# Editing a nanobody against an Alistipes lipocalin

The target is a lipocalin family protein from an uncultured Alistipes species, possibly a single domain of it.

Target sequence: MFAAFALSSCGGGDDNNGGGGGQVGNDGIVGDWVLESYGGSSELAGKVYARFTDSGSFELYQNINEAGFTEFTGSYDYSDGKLSGTYSDGKAWKETYSVQVTKTTLKLTESGNKVAQFTATTIPDWVTTRASFAEVPAEERFF

The binder is a 112-residue nanobody, numbered sequentially rather than by an antibody scheme.

Starting design: EVQLVESGGGLVQAGGSLRLSCVASGINFDIDFMAWYRQPPGNERDWVATIHGDRTYYADSVKGRFTVSRDNAKNTLYLQMNSLEPEDTATYYCWDFNRKIWGQGTLVTVSS

In silico complex, binder last:
């Protein structure tokens, strides 16, 4: 009853997805990503980073209020082309996203069809080492 | 095989204290990113507390009463529960964020 009870397994389940051939699988989203546009707007470009690990955890770094990056962590669930997650403080992400991913791009689509477009990157060290853990209301978190 | 086993549950009177343990076993197992959840009778499983590295997080309903900690030498996660209330009655589960595994649960019953 307890194995992956409410959390479907993520990772490990990919098939021949045509390996690197542009196929979707848990391995496809693993890595570091930087936001380029949200809802067609570049206003948040460079202000949001996401890291998905092969162990099923995520890191989110956001700099919405120009006070510097804030870090959030938690776990994600990626199955059947859908991505969702839970933060370390137990709060769920606002959306379950539909995923389109390539080696260089990650497109997350909300239920209302608003799109977050990310590009593959390496999160800068100064982001990860200087990020704060300040409380941010759930509605102001990017996920 | 990696396994999580909770223990320390039981019957306790309101106002009392109880310490839960979650022992992790498996090759090269670490417990850096772990949580406690609880499932009250007839309800959904609720988040209680998380420990990740040096940071801890608590649900509002348990802040100030519960403390999560770990002992890496024993691969054991702890939940110290003080000032227990009847609404704390639940089966308590530990959760490993990285491995996506649950323990089997330990029942805590708080009598008024």
């Amino acid at each position: 009853m307890f194995a992956a009870f409410a959390l479907s397994s993520c990772g490990g389940g990919d098939d021949n997805n045509g390996g690197g051939g542009g196929q979707v699988g848990n391995d496809g989203i693993v890595g570091d990503w930087v936001l380029e546009s949200y809802g067609g707007s570049s206003e948040l470009a460079g202000k949001v980073y996401a890291r998905f690990t092969d162990s099923g955890s995520f890191e989110l770094y956001q700099n919405i209020n120009e006070a510097g990056f804030t870090e959030f962590t938690g776990s994600y669930d990626y199955s059947d082309g859908k991505l969702s997650g839970t933060y370390s403080d137990g709060k769920a992400w606002k959306e379950t996203y539909s995923v389109q991913v390539t080696k260089t791009t990650l497109k997350l689509t909300e239920s209302g069809n608003k799109v977050a477009q990310f590009t593959a990157t390496t999160i800068p060290d100064w982001v990860t080492t200087r990020a704060s853990f300040a409380e941010v209301p759930a509605e102001e978190r990017f996920f | 095989e990696v396994q999580l086993v909770e223990s320390g549950g039981g019957l306790v009177q309101a106002g009392g204290s109880l310490r839960l343990s979650c022992v992790a076993s498996g090759i090269n197992f670490d417990i850096d990113f772990m949580a406690w959840y609880r499932q009250p009778p007839g309800n959904e499983r609720d988040w209680v507390a998380t420990i990740h590295g040096d940071r801890t997080y608590y649900a509002d309903s348990v802040k100030g009463r519960f403390t999560v900690s770990r002992d890496n030498a024993k691969n054991t996660l702890y939940l110290q529960m003080n000032s227990l209330e009847p609404e704390d009655t639940a089966t308590y589960y530990c959760w490993d964020f990285n491995r996506k595994i649950w323990g089997q649960g330990t029942l805590v019953t708080v009598s008024s």

The site is a patch of strands rich in small residues, including the target's Ser57, Thr73, Gly74 and Ser75, bordered by loops carrying Ser55, Ser88 to Gly90, and Phe133. None of these binders has been made or tested, so all structures and outcomes are computed.

## 1. R55D

The binder's Arg55, in CDR2, rests against target Phe133. Is R55D predicted to make it a weaker binder?

Yes, weaker, and no reliable pose emerges. Aspartate is shorter and oppositely charged, so it probably cannot replace arginine against the aromatic ring.

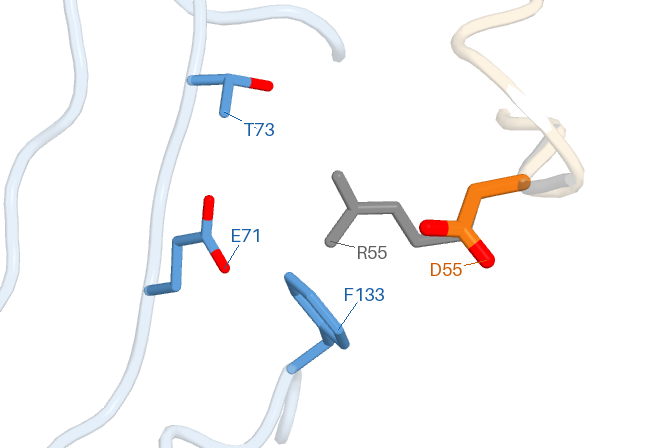
R55D is overlaid on the earlier pose, with the old side chain gray, the new one orange, and target Glu71, Thr73 and Phe133 blue. Throughout, dashed lines are the polar contacts of just the one model drawn; the text counts only contacts that most of the models share.

## 2. F97L and R99A

In CDR3, Phe97 lies against target Ser75, while Arg99 has no lasting contact. Do F97L and R99A together favour or disfavour the modelled complex?

They disfavour it, leaving the pose uncertain. Branched leucine may fit poorly, or the loop may need its arginine; the pairing prevents telling which.

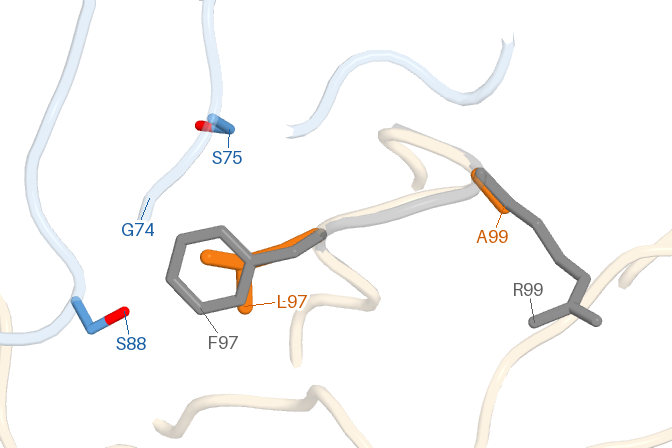
F97L and R99A are overlaid on the earlier pose near target Gly74, Ser75 and Ser88.

## 3. F97M

F97M alone replaces the ring that touches target Ser75. True or false: this variant and the starting design are predicted to bind about equally?

False; the variant is predicted to bind better, and F97M is kept. Met97 still touches Ser75, and the binder shifts position. A flexible, unbranched side chain may settle onto the strand more easily than a rigid ring.

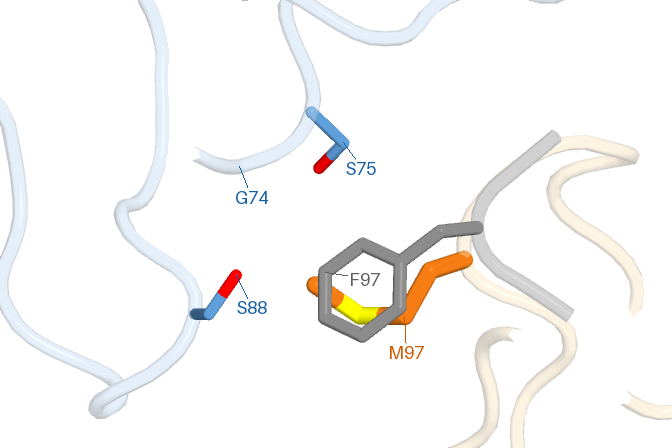
F97M is shown with target Gly74, Ser75 and Ser88.

## 4. N98Y

In the starting design, CDR3's Asn98 touches target Ser55. Does N98Y weaken predicted binding relative to the best design so far?

Yes, greatly, and the model finds no dependable pose. Tyrosine is probably too bulky for a place that suits a small polar amide.

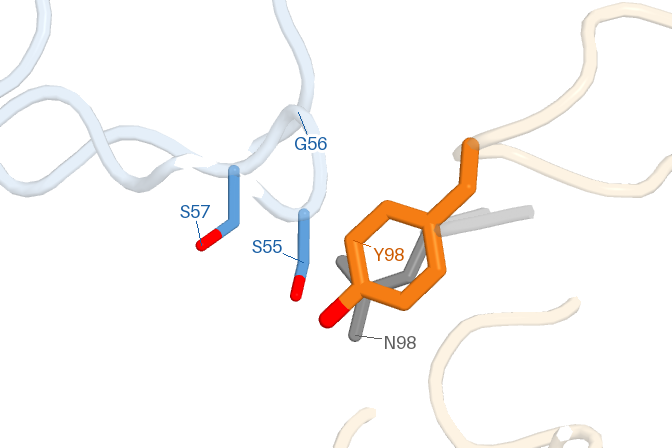
N98Y is shown with target Ser55, Gly56 and Ser57.

## 5. Y57V

CDR2's Tyr57 leans on target Ser88 and Asp89. Is complex formation predicted to be favoured or disfavoured by Y57V?

Neither; it is about the same, and the edit is not kept. Valine makes no steady contact, the pose moves, and the binder's His52 no longer packs against target Thr73. The tyrosine apparently contributes little here, or the shift compensates.

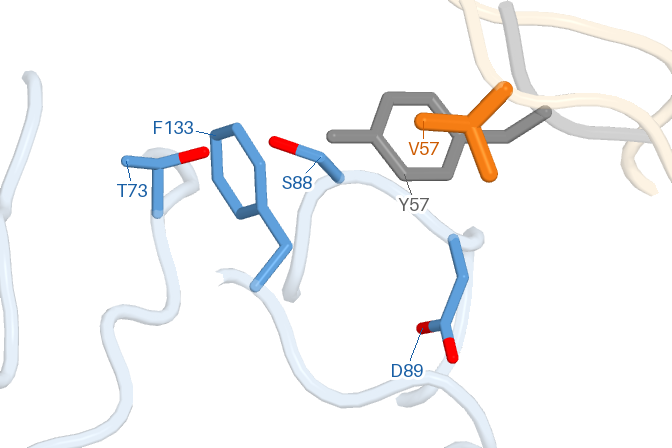
Y57V is shown with target Thr73, Ser88, Asp89 and Phe133.

## 6. D32N

D32N neutralizes a CDR1 residue that has no steady contact with the target. Would you expect this variant and the best design so far to bind about equally?

The prediction is far better binding, and D32N joins F97M. Asn32 makes no steady contact either, but the pose shifts. The binder's Phe33 gains target Thr73, Met97 reaches target Thr86, and Asn98 trades packing on target Ser55 for a hydrogen bond to its backbone. Meanwhile, the binder's His52 and Tyr57 lose their packing on target Thr73 and Asp89, respectively.

The effect seems indirect: removing a negative charge may ease the approach to an acidic target or reshape CDR1.

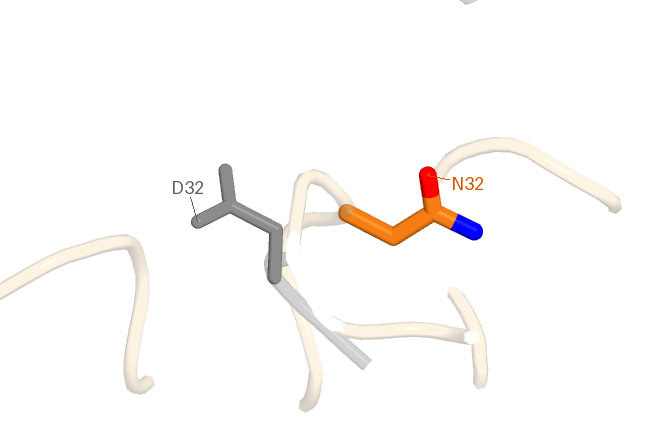
D32N is shown with the old binder overlaid on the new pose and no target residue near enough to draw.

## 7. F33T

CDR1's Phe33 covers target Ser57, Thr73, Gly74 and Ser88. Does F33T make the nanobody a weaker binder in the model?

Yes, much weaker, with no trustworthy pose. Glycine leaves room for a ring to lie close to the strand, and threonine is probably too small to fill it.

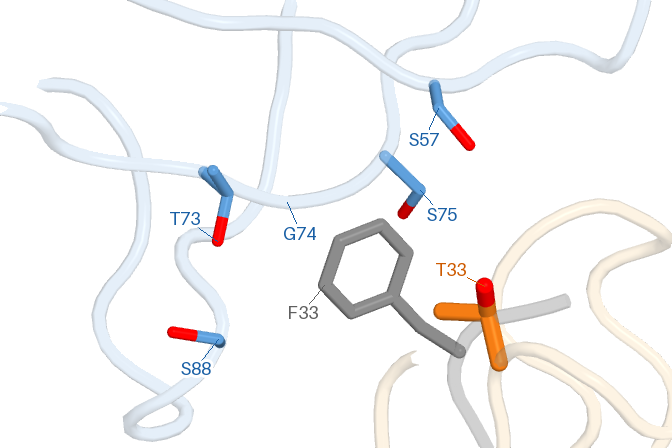
F33T is overlaid on the earlier pose near target Ser57, Thr73, Gly74, Ser75 and Ser88.

## 8. R55L and Y57L

The binder's Arg55 touches target Phe133, and its Tyr57 touches target Ser88. Do R55L and Y57L favour or disfavour the predicted complex?

They strongly disfavour it, and the pose is unresolved. Leucine offers neither arginine's reach and charge nor tyrosine's flat face, though the two effects cannot be separated.

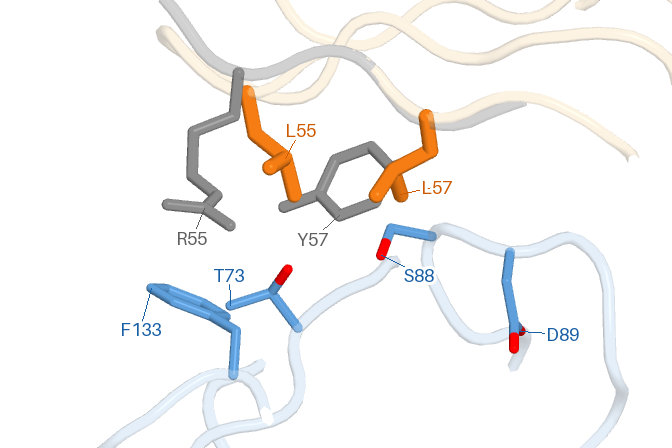
R55L and Y57L are overlaid on the earlier pose near target Thr73, Ser88, Asp89 and Phe133.

## 9. F33W

F33W enlarges the ring over target Ser57, Thr73, Gly74 and Ser88. True or false: predicted binding stays about level with the best design so far?

False; it is far worse. Trp33 keeps those contacts, adds target Ser75 and hydrogen-bonds to target Ser57. The binder's Tyr37 and Asn98 also gain bonds to the target backbone at Gly90 and Gly56, respectively.

However, Asn98 loses its hydrogen bonds to target Ser57 and the Ser55 backbone, and the binder's Lys100 loses its bond to the target's Tyr76 backbone. The larger ring may unseat CDR3, outweighing the added contacts.

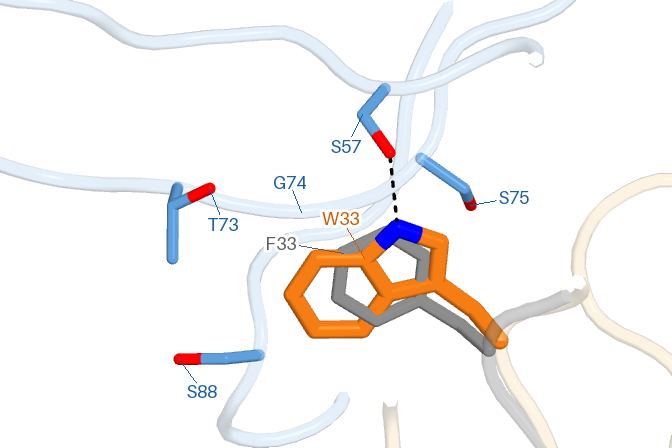
F33W is shown with the old binder overlaid on the new pose, near target Ser57, Thr73, Gly74, Ser75 and Ser88.

## 10. R55K

R55K keeps a positive charge on the residue touching target Phe133. Is the variant predicted to bind more weakly?

Yes, far more weakly, without a settled pose. Charge alone seems insufficient. Arginine's flat guanidinium group can lie against a ring and pair with a carboxylate, such as nearby target Glu71, in ways lysine matches poorly.

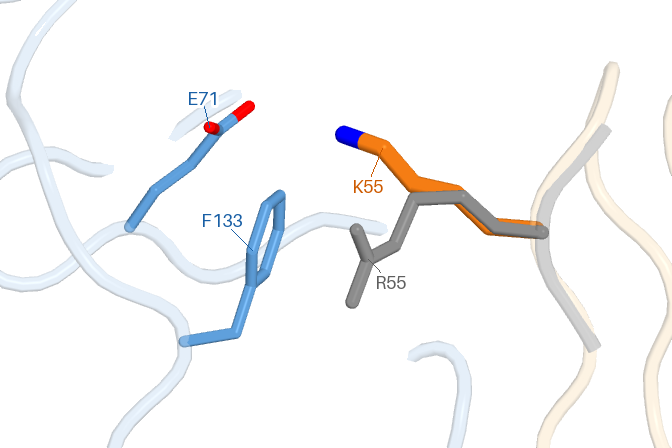
R55K is overlaid on the earlier pose near target Glu71 and Phe133.

## 11. F33W and M97F

The binder's Phe33 covers the patch around target Gly74, while its Met97 touches target Thr86 and makes a backbone hydrogen bond to target Ser75. Do F33W and M97F together favour or disfavour the computed complex?

They heavily disfavour it, and no convincing pose appears. F33W is already costly alone, so this variant cannot reveal the share due to M97F.

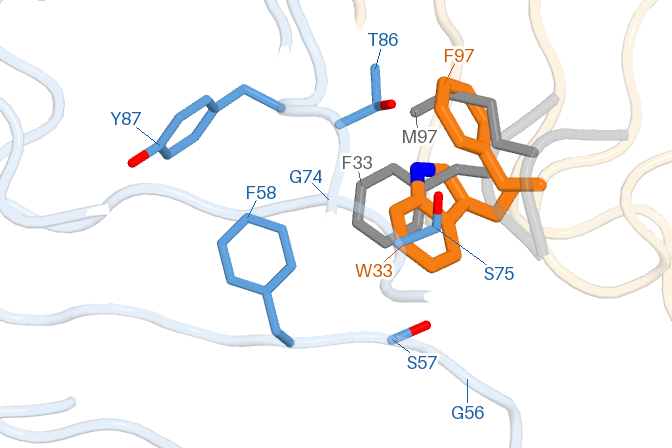
F33W and M97F are overlaid on the earlier pose near target Gly56, Ser57, Phe58, Gly74, Ser75, Thr86 and Tyr87.

## 12. M97F

M97F alone restores the original ring where methionine meets target Ser75 and Thr86. True or false: this variant and the best design so far are predicted to bind about equally?

False; predicted binding is much worse, and the pose is unreliable. The gain from D32N apparently depends on methionine, perhaps because a ring cannot fit the shifted arrangement.

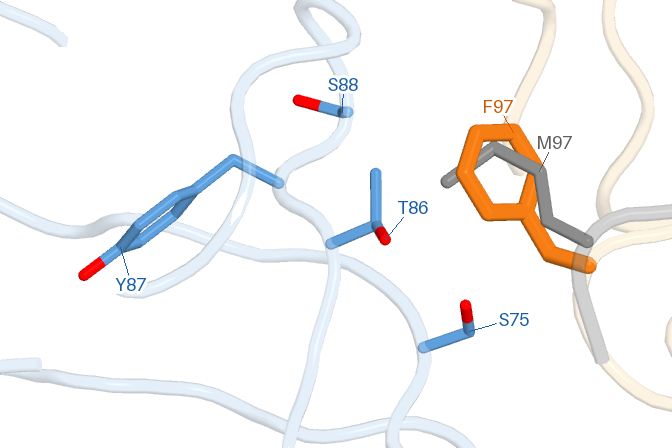
M97F is overlaid on the earlier pose near target Ser75, Thr86, Tyr87 and Ser88.

## 13. I31L and Y57N

CDR1's Ile31 grazes target Ser55 and Ser57, and the binder's Tyr57 rests on target Ser88. Do I31L and Y57N weaken modelled binding?

Yes, sharply, with no clear pose. Leucine could disturb CDR1, or asparagine could cover too little surface. The earlier tolerance of Y57V, though in another pose, cautions against blaming the lost ring alone.

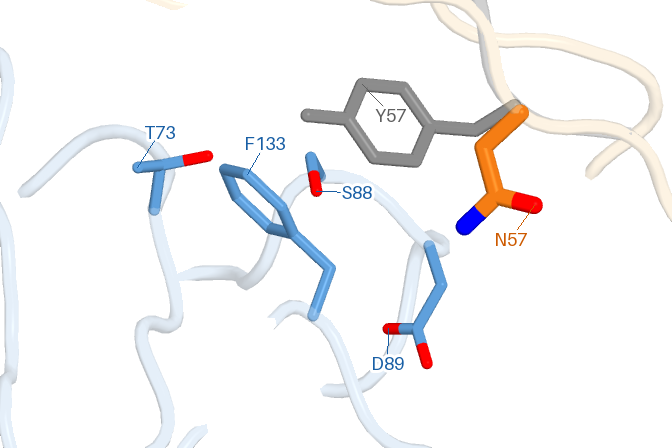
Y57N is overlaid on the earlier pose near target Thr73, Ser88, Asp89 and Phe133.

## 14. R55A

R55A trims the side chain touching target Phe133 to a methyl group. Is the predicted complex favoured or disfavoured?

It is strongly disfavoured, and the binder's placement is uncertain. Alanine adds no bulk or opposing charge, which suggests that the other replacements here also suffer from losing arginine itself.

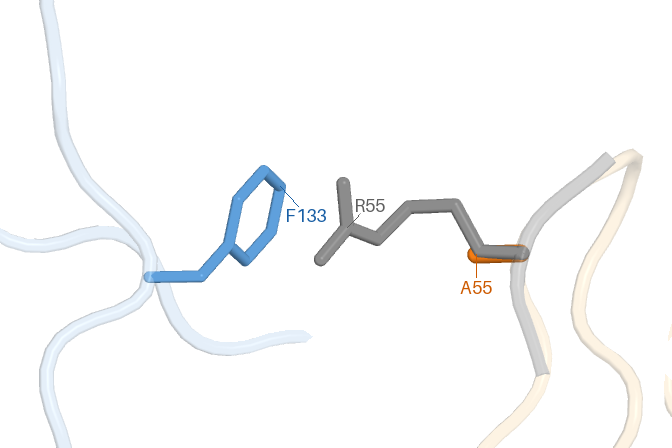
R55A is overlaid on the earlier pose near target Phe133.

## 15. I31Q and Y57W

I31Q changes the residue brushing target Ser55 and Ser57, and Y57W the one against target Ser88. True or false: predicted binding about equals that of the best design so far?

False; it improves, and both edits are kept. Gln31 still only brushes the serines. Trp57 lies against target Thr73 and Ser88 and hydrogen-bonds to Ser88, while the binder's Lys100 loses its bond to the target's Tyr76 backbone. The broader ring plausibly helps, but neither edit is tried alone.

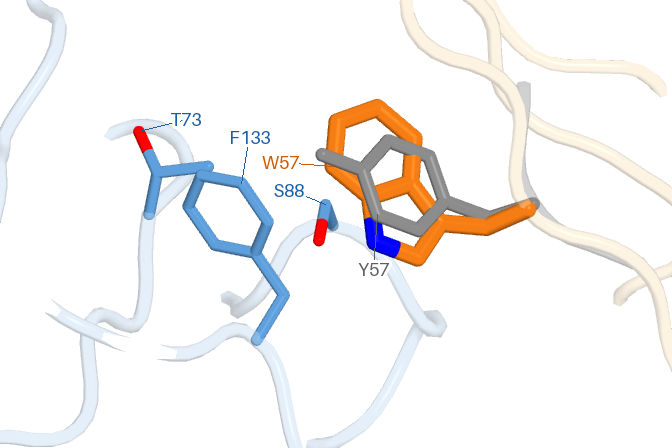
Y57W is shown with target Thr73, Ser88 and Phe133.

## What this target wants from a binder

The best design overall carries I31Q, D32N, Y57W and F97M. It is predicted to bind far better than the start, with a confidently modelled interface.

Final design: EVQLVESGGGLVQAGGSLRLSCVASGINFDQNFMAWYRQPPGNERDWVATIHGDRTWYADSVKGRFTVSRDNAKNTLYLQMNSLEPEDTATYYCWDMNRKIWGQGTLVTVSS

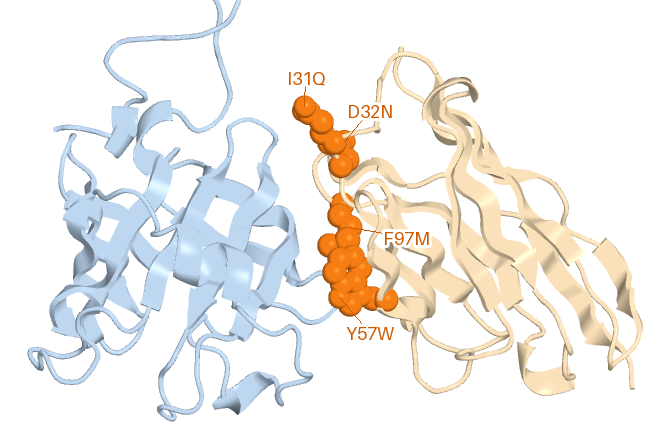
The final complex shows the target in pale blue, the binder in pale orange, and side chains changed from the start as orange spheres.

The predictions favour a binder with phenylalanine at 33 over target Gly74, and arginine at 55, which touches target Phe133 and forms a salt bridge with target Glu71. In CDR3, they favour flexible methionine at 97 against target Ser75 and Thr86, and compact asparagine at 98, hydrogen-bonding to target Ser57 and the Ser55 backbone. Neutral asparagine is preferred to aspartate at 32, and tryptophan at 57 is favoured in company with glutamine at 31.

Unedited binder residues complete the interface: Trp47 rests on target Asp89 and Gly90, Thr50 hydrogen-bonds to the target's Ser88 backbone, and Lys63 forms a salt bridge with target Glu135.

The predictions argue against replacing the binder's Arg55, even with lysine, against shrinking or enlarging its Phe33, and against aromatic rings at 97 or 98. Extra contacts at one position appear to help little if they disturb the neighbouring loop.